# Designing a nanobody against a bacterial nuclear transport factor 2 family protein

Target, a bacterial nuclear transport factor 2 family protein (possibly one domain of it): MNHFIQLLEEELLSADVRQSREKMDQFLSADFFEFGSSGKTYDKKSVLENLRQLELKNSQIADFTIVVEEESLVICSYRLLLNSFPHSFRSSVWCNNNDEWQMRFHQASKID

Starting nanobody and first reference, numbered sequentially along the chain: EVQLVESGGGLVQAGGSLRLSCVASGIPLSRLALAWYRQPPGNERDWVATIINFYPKYADSVKGRFTVSRDNAKNTLYLQMNSLEPEDTATYYCWDRSRDIWGQGTLVTVSS

Backbone model:
């Protein structure tokens, strides 16, 4: 029903993961970086240092799509809803390293 | 074709241990979102443990006694069950959440 990568995205949105430095560290590749919806850029270090500021109330993934799927690479896109309202379009690059999938890149674009 | 086959069930005395196996075929284990469920006689299936990527989660009733792990080279998910109690008696199932595929189950009977 739901692609494995969608389940990983849902885990990353959960409070259990977002509030755990150890878990976030394991979900993100060493060279992870992202463009946030505000236009700011973040790397793995800055994400791990700001976990308390990553509160996402009632987040939901809509319109999840696999853009590219290869043996060790998946590119996906979706809409993020916060409190049931459209917030942003999202895309992610996931890489498989030693049978462990980690997010390599994430980009958010505001929905007007 | 994705298939899940459980094994390792049997009769064990209270306080004993068993290890269950779930062998996946048709897809690498790293692309599955696997869980263990159990169905006590005459009851509904209850969640036992989930592993997605590298973090397991456990039902409160089994925390500290059961350990889920996987061996990607053998394409196998394990459930190590220690300190077994008669209440653990059930048919144990392996489930892939992403495809909604169940194994056939393996019966565990814990005698007092």
């Amino acid at each position: 029903m739901n692609h494995f990568i969608q389940l990983l995205e849902e885990e990353l949105l959960s409070a259990d993961v977002r509030q755990s430095r150890e878990k976030m560290d394991q979900f993100l590749s060493a060279d992870f970086f992202e463009f946030g919806s505000s236009g700011k850029t973040y790397d793995k270090k800055s994400v791990l240092e700001n976990l308390r500021q990553l509160e996402l109330k009632n987040s939901q993934i809509a319109d999840f799509t696999i853009v590219v799927e290869e043996e060790s690479l998946v590119i996906c896109s979706y809409r993020l809803l916060l409190n049931s309202f459209p917030h942003s379009f999202r895309s992610s690059v996931w890489c498989n390293n030693n049978d462990e999938w980690q997010m390599r890149f994430h980009q958010a674009s505001k929905i007007d | 074709e994705v298939q899940l086959v459980e094994s390792g069930g049997g009769l064990v005395q209270a306080g004993g241990s068993l290890r269950l196996s779930c062998v996946a075929s048709g897809i690498p284990l790293s692309r599955l979102a696997l869980a263990w469920y159990r169905q006590p006689p005459g009851n509904e299936r209850d969640w036992v443990a989930t592993i997605i990527n590298f973090y397991p989660k456990y039902a409160d009733s089994v925390k500290g006694r059961f350990t889920v792990s996987r061996d990607n080279a053998k394409n196998t998910l394990y459930l190590q069950m220690n300190s077994l109690e008669p209440e653990d008696t059930a048919t144990y199932y392996c489930w892939d959440r992403s495809r909604d595929i169940w194994g056939q189950g393996t019966l565990v009977t814990v005698s007092s």

All structures and effects on binding described here are computed predictions, not measurements.

## Design 1

Problem: Binder S30, in CDR1, rests against target D99 and makes a backbone hydrogen bond to target W101. R99, in CDR3, only grazes target M1. What do S30F and R99L do together?

Solution: The predicted effect is negative. No reliable pose emerges, so new contacts cannot be read and neither substitution can be singled out.

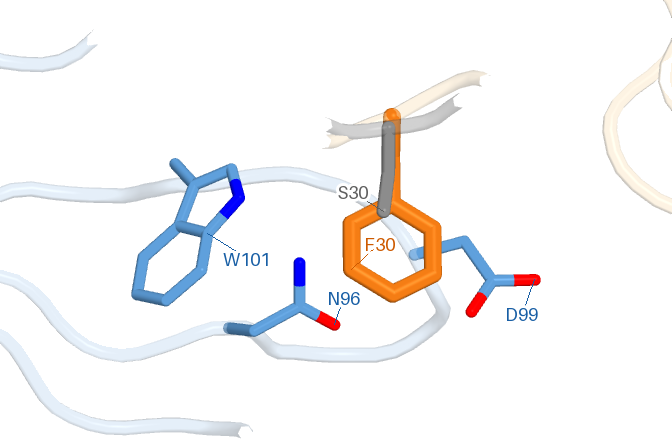
S30F near target N96, D99 and W101, with the old side chain gray, the new one orange and target residues blue. Here and below, any dashes link polar atoms that lie close in one sampled model; the text follows the consensus of the predictions, so the two can differ.

## Design 2

Problem: Binder L32, in CDR1, has no lasting contact with the target. Does L32Q matter?

Solution: Predicted affinity falls, and the binding pose becomes uncertain. Leucine may support the loop through hydrophobic packing within the nanobody, a role that polar glutamine would fill poorly.

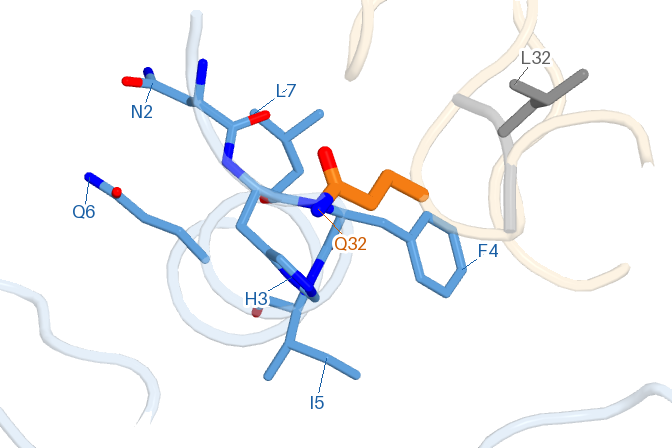
L32Q laid onto the earlier design's pose, near target N2 through L7.

## Design 3

Problem: Binder F54, in CDR2, packs against target Q26, F27 and E100. What happens when F54V shrinks it?

Solution: Predicted affinity is essentially unchanged, so the reference stays. Valine keeps Q26 and E100 but loses F27, suggesting that the aromatic ring contributes little.

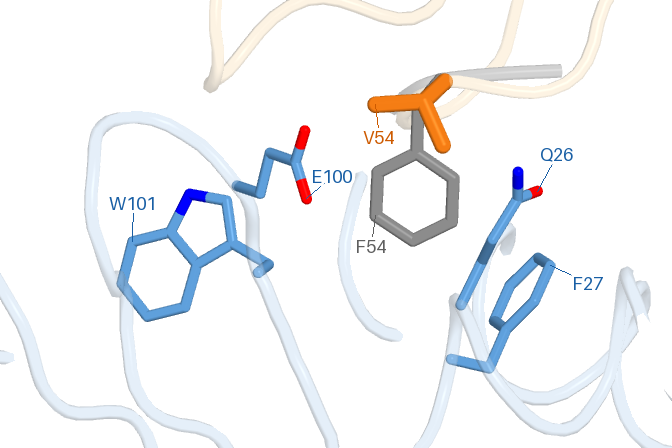
F54V with target Q26, F27, E100 and W101.

## Design 4

Problem: Binder Y55, in CDR2, lies against target K23, while S98, in CDR3, brushes the target's N-terminal residues, including F4 and L7. How does Y55G with S98W fare?

Solution: This is a much poorer predicted binder, with no dependable pose. Tryptophan could crowd the target's N-terminus, or glycine could loosen CDR2; the pair cannot separate these explanations.

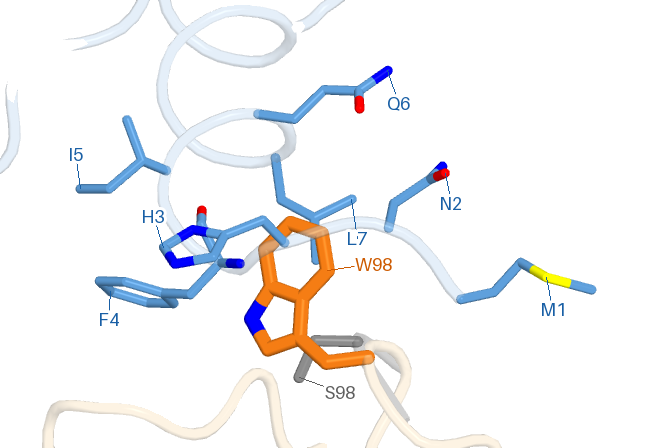
S98W laid onto the earlier design's pose, near target M1 through L7.

## Design 5

Problem: Binder R97, in CDR3, packs on target L7 and forms a salt bridge with target E10. R99 scarcely reaches target M1. What follows from R97K and R99Q?

Solution: The predicted effect is neutral, and the pair is not kept. K97 retains L7 without the salt bridge, and Q99 still skims M1. The bridge to E10 appears dispensable.

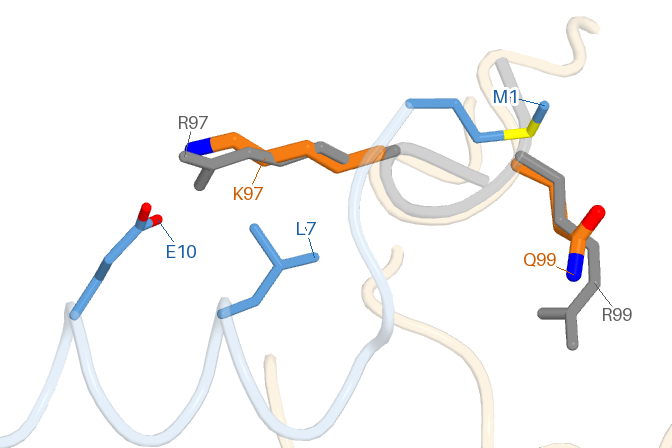
R97K and R99Q with target M1, L7 and E10.

## Design 6

Problem: The reference still has F54 against target Q26, F27 and E100. How does F54L compare?

Solution: Predicted affinity again holds about level, and the reference stands. Leucine touches only E100, while binder framework residue N72 gains a hydrogen bond to target D99. The three hydrophobic side chains seem interchangeable here.

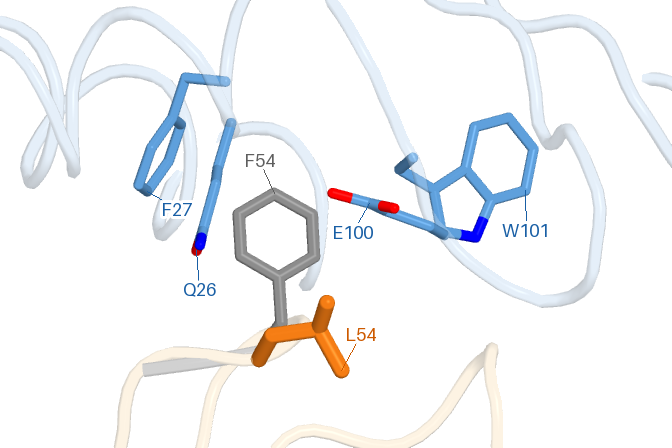
F54L with target Q26, F27, E100 and W101.

## Design 7

Problem: Binder N53, in CDR2, contacts target L8 and E100 and hydrogen-bonds to the backbone of target W101. Y55 leans on target K23. What is the effect of N53Q with Y55S?

Solution: Predicted affinity rises, and this design becomes the reference. Q53 keeps asparagine's contacts and adds packing on W101. S55 trades K23 for target F27 and E11, hydrogen-bonding to the latter, and binder N72 bonds to the backbone of target D99. Glutamine's extra reach and serine's small size may both improve the fit, but their shares are unknown.

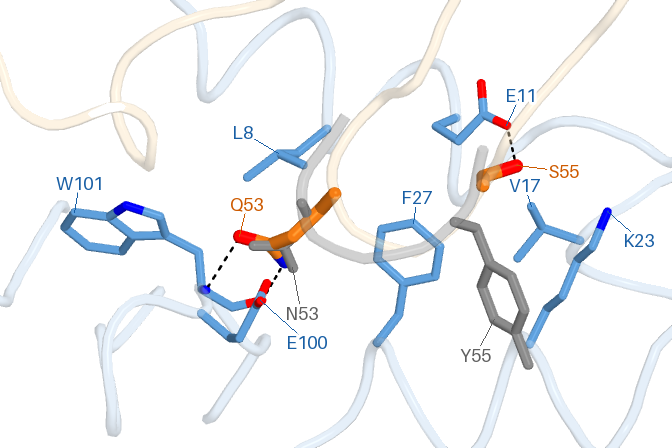
N53Q and Y55S with target L8, E11, K23, F27, E100 and W101.

## Design 8

Problem: Binder R31, in CDR1, packs on target F4 and W101, forms a salt bridge with E69 and hydrogen-bonds to the backbone of E70 and E71. Binder R99 rests on target M1. What do R31K and R99Y bring?

Solution: The result is a poorer predicted binder. K31 keeps only F4, and Y99 hardly meets M1. Lysine probably cannot reproduce the spread of hydrogen bonds from arginine's guanidinium group, although R99Y may also contribute.

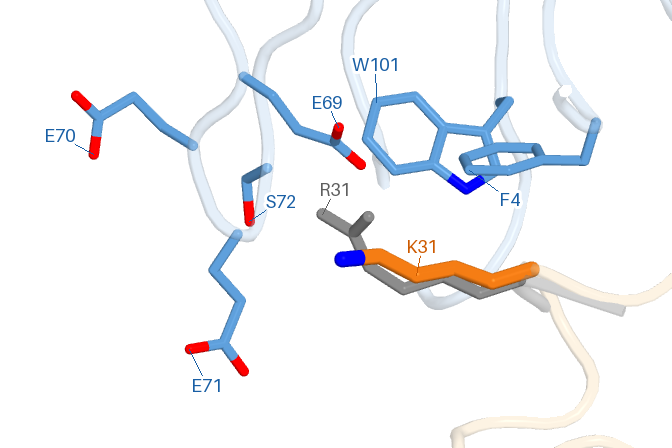
R31K with target F4, E69, E70, E71 and W101.

## Design 9

Problem: Binder Q53 contacts target L8, E100 and W101, including W101's backbone, and S98 sits against target F4. What happens with Q53S and S98N?

Solution: Predicted affinity falls sharply, and no trustworthy pose remains. Serine may be too short to span glutamine's contacts, and asparagine may fit poorly beside F4.

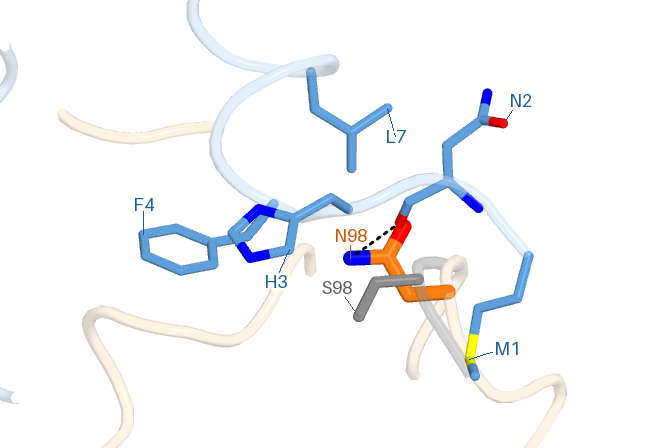
S98N with target M1, N2, H3, F4 and L7.

## Design 10

Problem: Binder A33, in CDR1, makes only glancing contact with target L7. What does the larger side chain of A33V do?

Solution: The predicted effect is positive, and V33 joins the reference. It packs against target F4 and L7, although binder I52 loses target L8. The two added methyl groups likely fill space against the hydrophobic face of this helix.

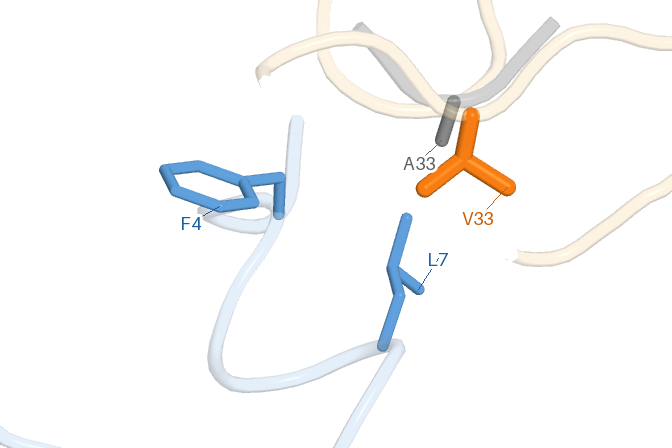
A33V with target F4 and L7.

## Design 11

Problem: Binder F54 now touches target Q26 and E100. How does a positive charge, introduced by F54R, fare here?

Solution: This is a better predicted binder and the new reference. R54 keeps Q26 and forms a salt bridge with E100. Binder Q53 gains target F27, while S55 lets go of target E11. Pairing with the acidic E100 plausibly supplies what phenylalanine, valine and leucine could not.

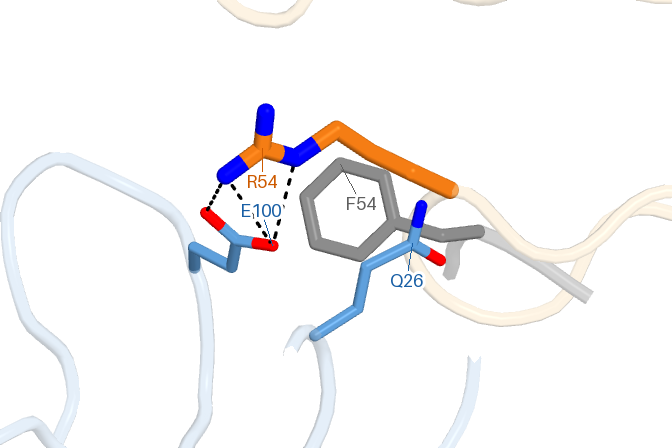
F54R with target Q26 and E100.

## Design 12

Problem: Binder R31 still packs on target F4 and W101 and holds E69, E70 and E71 through polar bonds. What is the effect of R31Y alone?

Solution: Predicted affinity drops. Tyrosine preserves the packing and the bond to E71's backbone, but loses the E69 salt bridge and the E70 hydrogen bond. Taken with the lysine variant, this suggests that the site needs both arginine's charge and its hydrogen-bonding geometry.

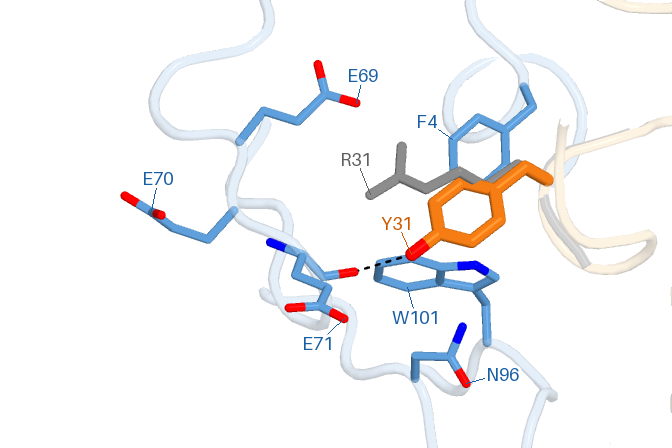
R31Y with target F4, E69, E70, E71 and W101.

## Design 13

Problem: Binder L32 still makes no consistent target contact. What does L32M do?

Solution: The predicted effect is negligible, and leucine stays. Methionine does not engage the target either. Tolerating methionine but not glutamine fits a hydrophobic role within the nanobody.

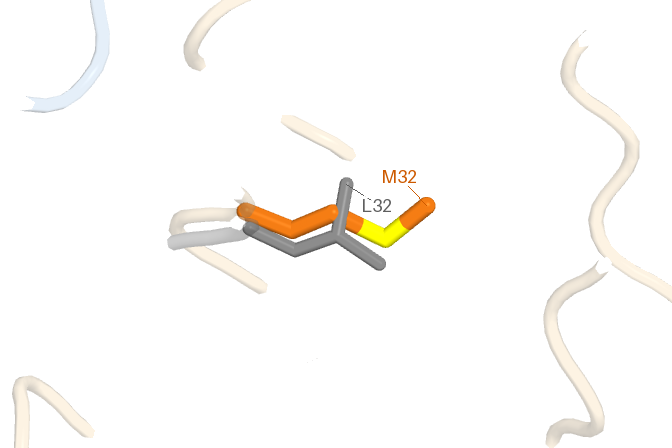
L32M, with no target residue close enough to be drawn.

## Design 14

Problem: Binder S98 packs against target F4. What does S98N do on its own?

Solution: The predicted effect is negative. N98 keeps F4 and hydrogen-bonds to the backbone of target N2, and binder S30 and S55 also gain hydrogen bonds. However, binder V33 loses target F4 and Q53 loses target F27. The larger residue may shift the nanobody off this hydrophobic packing. The drop is smaller than in design 9, hinting that Q53S also hurt there, though the references differ.

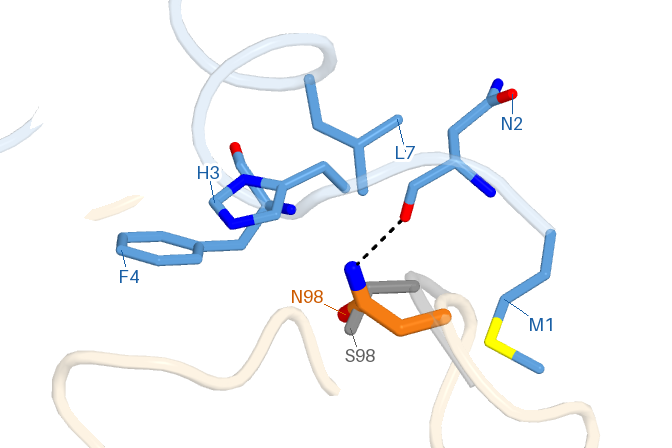
S98N with target M1, N2, H3, F4 and L7.

## Design 15

Problem: Binder S30 lies against target D99, in an acidic neighborhood. How does S30R fare?

Solution: It gives a poorer predicted binder. R30 keeps D99 and adds a salt bridge to target E71 and a backbone hydrogen bond to target W101. Yet binder R31, V33 and Q53 lose their packing on target W101, F4 and F27, respectively. Bulk at position 30 may displace its neighbors, which would also fit the phenylalanine in design 1.

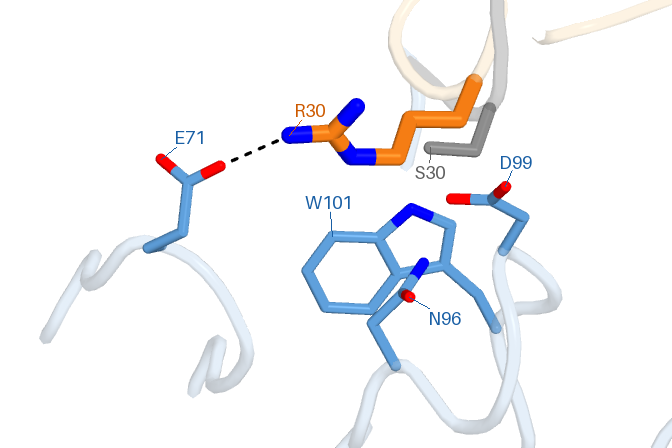
S30R with target E71, N96, D99 and W101.

## Design 16

Problem: Binder I52, in CDR2, packs against target E11, while binder D100, in CDR3, just brushes target M1. What comes of I52N with D100M?

Solution: Predicted affinity falls steeply, and the pose can no longer be placed with confidence. A polar residue at 52 may fit poorly against the target helix, but D100M cannot be ruled out.

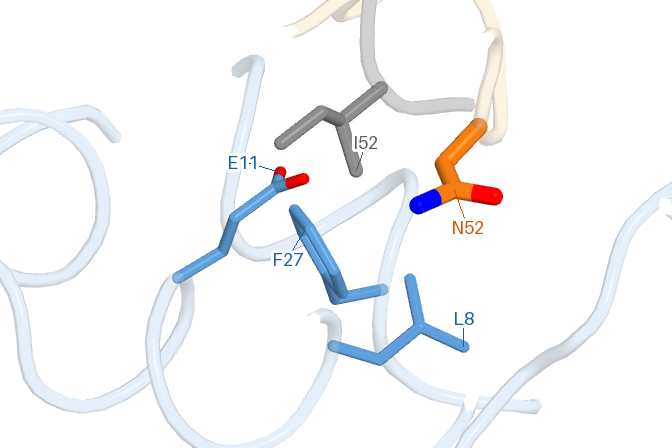
I52N with target L8, E11 and F27.

## Design 17

Problem: Binder P28, in CDR1, has no persistent target contact, and R97 engages target L7 and E10. What do P28S and R97K do together?

Solution: Predicted affinity stays about the same, and neither is adopted. S28 grazes target D99, while K97 again keeps L7 and loses the E10 salt bridge. This strengthens the inference that the bridge is optional.

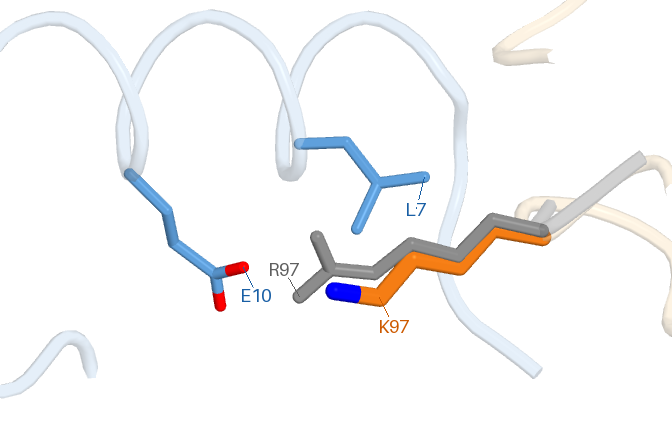
R97K with target L7 and E10.

## Design 18

Problem: Binder D100 has only a marginal contact with target M1. Does removing its negative charge with D100H matter?

Solution: The predicted effect is neutral, so aspartate remains. H100 makes no stable target contact. Elsewhere, binder S30 and S98 gain hydrogen bonds involving the backbone, while V33 and S98 lose target F4 and R97 loses target E10. These shifts may offset one another, and the position itself seems peripheral.

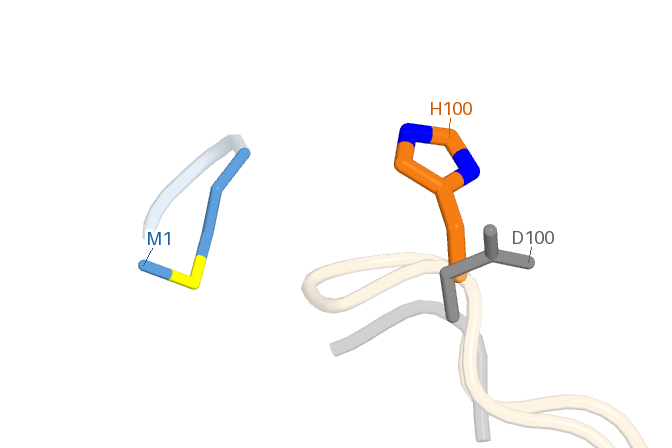
D100H with target M1.

## Design 19

Problem: Binder I52 rests on target E11, and R97 packs on target L7 while pairing with E10. What is the outcome of I52L with R97Y?

Solution: The predicted effect is strongly negative. L52 touches target L8 as well as E11, and Y97 keeps L7 while exchanging the E10 salt bridge for a hydrogen bond to target N2. Binder Q53 loses target F27, and S98 loses target F4. Lysine also gave up that bridge without a predicted cost, so altered shape at either position is a likelier cause, though the contacts do not explain so large a drop.

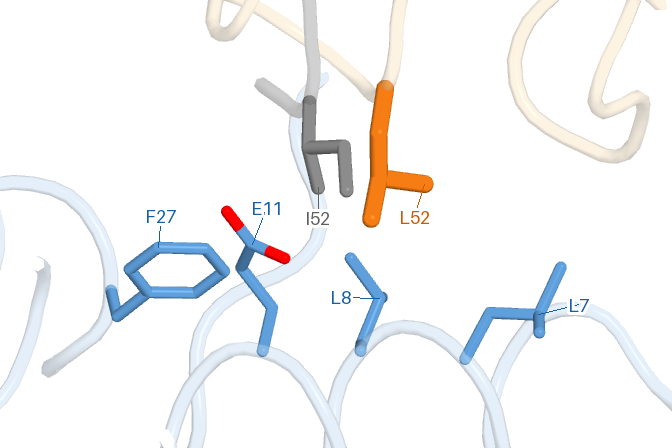
I52L with target L7, L8, E11 and F27.

## The best design and what the target wants

Design 11 is the best overall, carrying A33V, N53Q, F54R and Y55S. It is a far better predicted binder than the start, with a moderately confident modelled interface.

Final sequence: EVQLVESGGGLVQAGGSLRLSCVASGIPLSRLVLAWYRQPPGNERDWVATIIQRSPKYADSVKGRFTVSRDNAKNTLYLQMNSLEPEDTATYYCWDRSRDIWGQGTLVTVSS

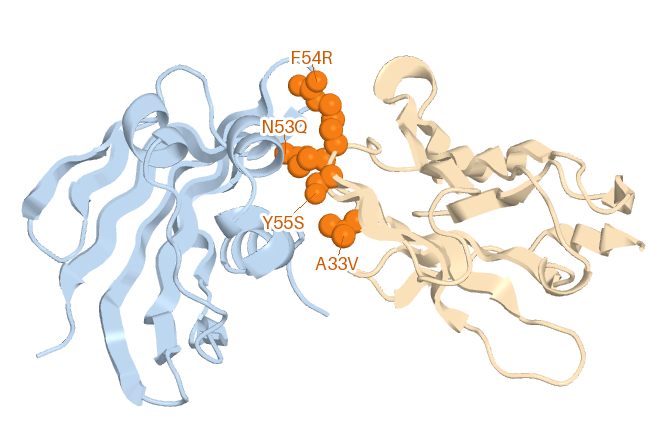
The final complex, with the target pale blue, the binder pale orange and side chains that differ from the start as orange spheres.

The predictions favor a binder that covers the target's hydrophobic F4, L7 and L8 and meets the surrounding acidic residues with well-placed positive charges. In CDR1, they favor valine at 33 against target F4 and L7, a hydrophobic residue at 32, and arginine at 31 for target E69 and the adjoining backbone.

In CDR2, they favor arginine at 54 beside target E100, and the pairing of glutamine at 53, which reaches target L8, F27 and W101, with serine at 55. Binder I52 and K57 meet target E11, and N72 meets target D99. I52 is best left in place, although its replacements appeared only in pairs and K57 and N72 were never varied. In CDR3, arginine or lysine at 97 can cover target L7, while binder positions 99 and 100 seem peripheral.

The predictions argue against enlarging the serines at 30 and 98, making 32 polar, or replacing R31. An added hydrogen bond or salt bridge is not enough in itself: several designs that gained one while losing packing on target F4 and F27 are poorer predicted binders.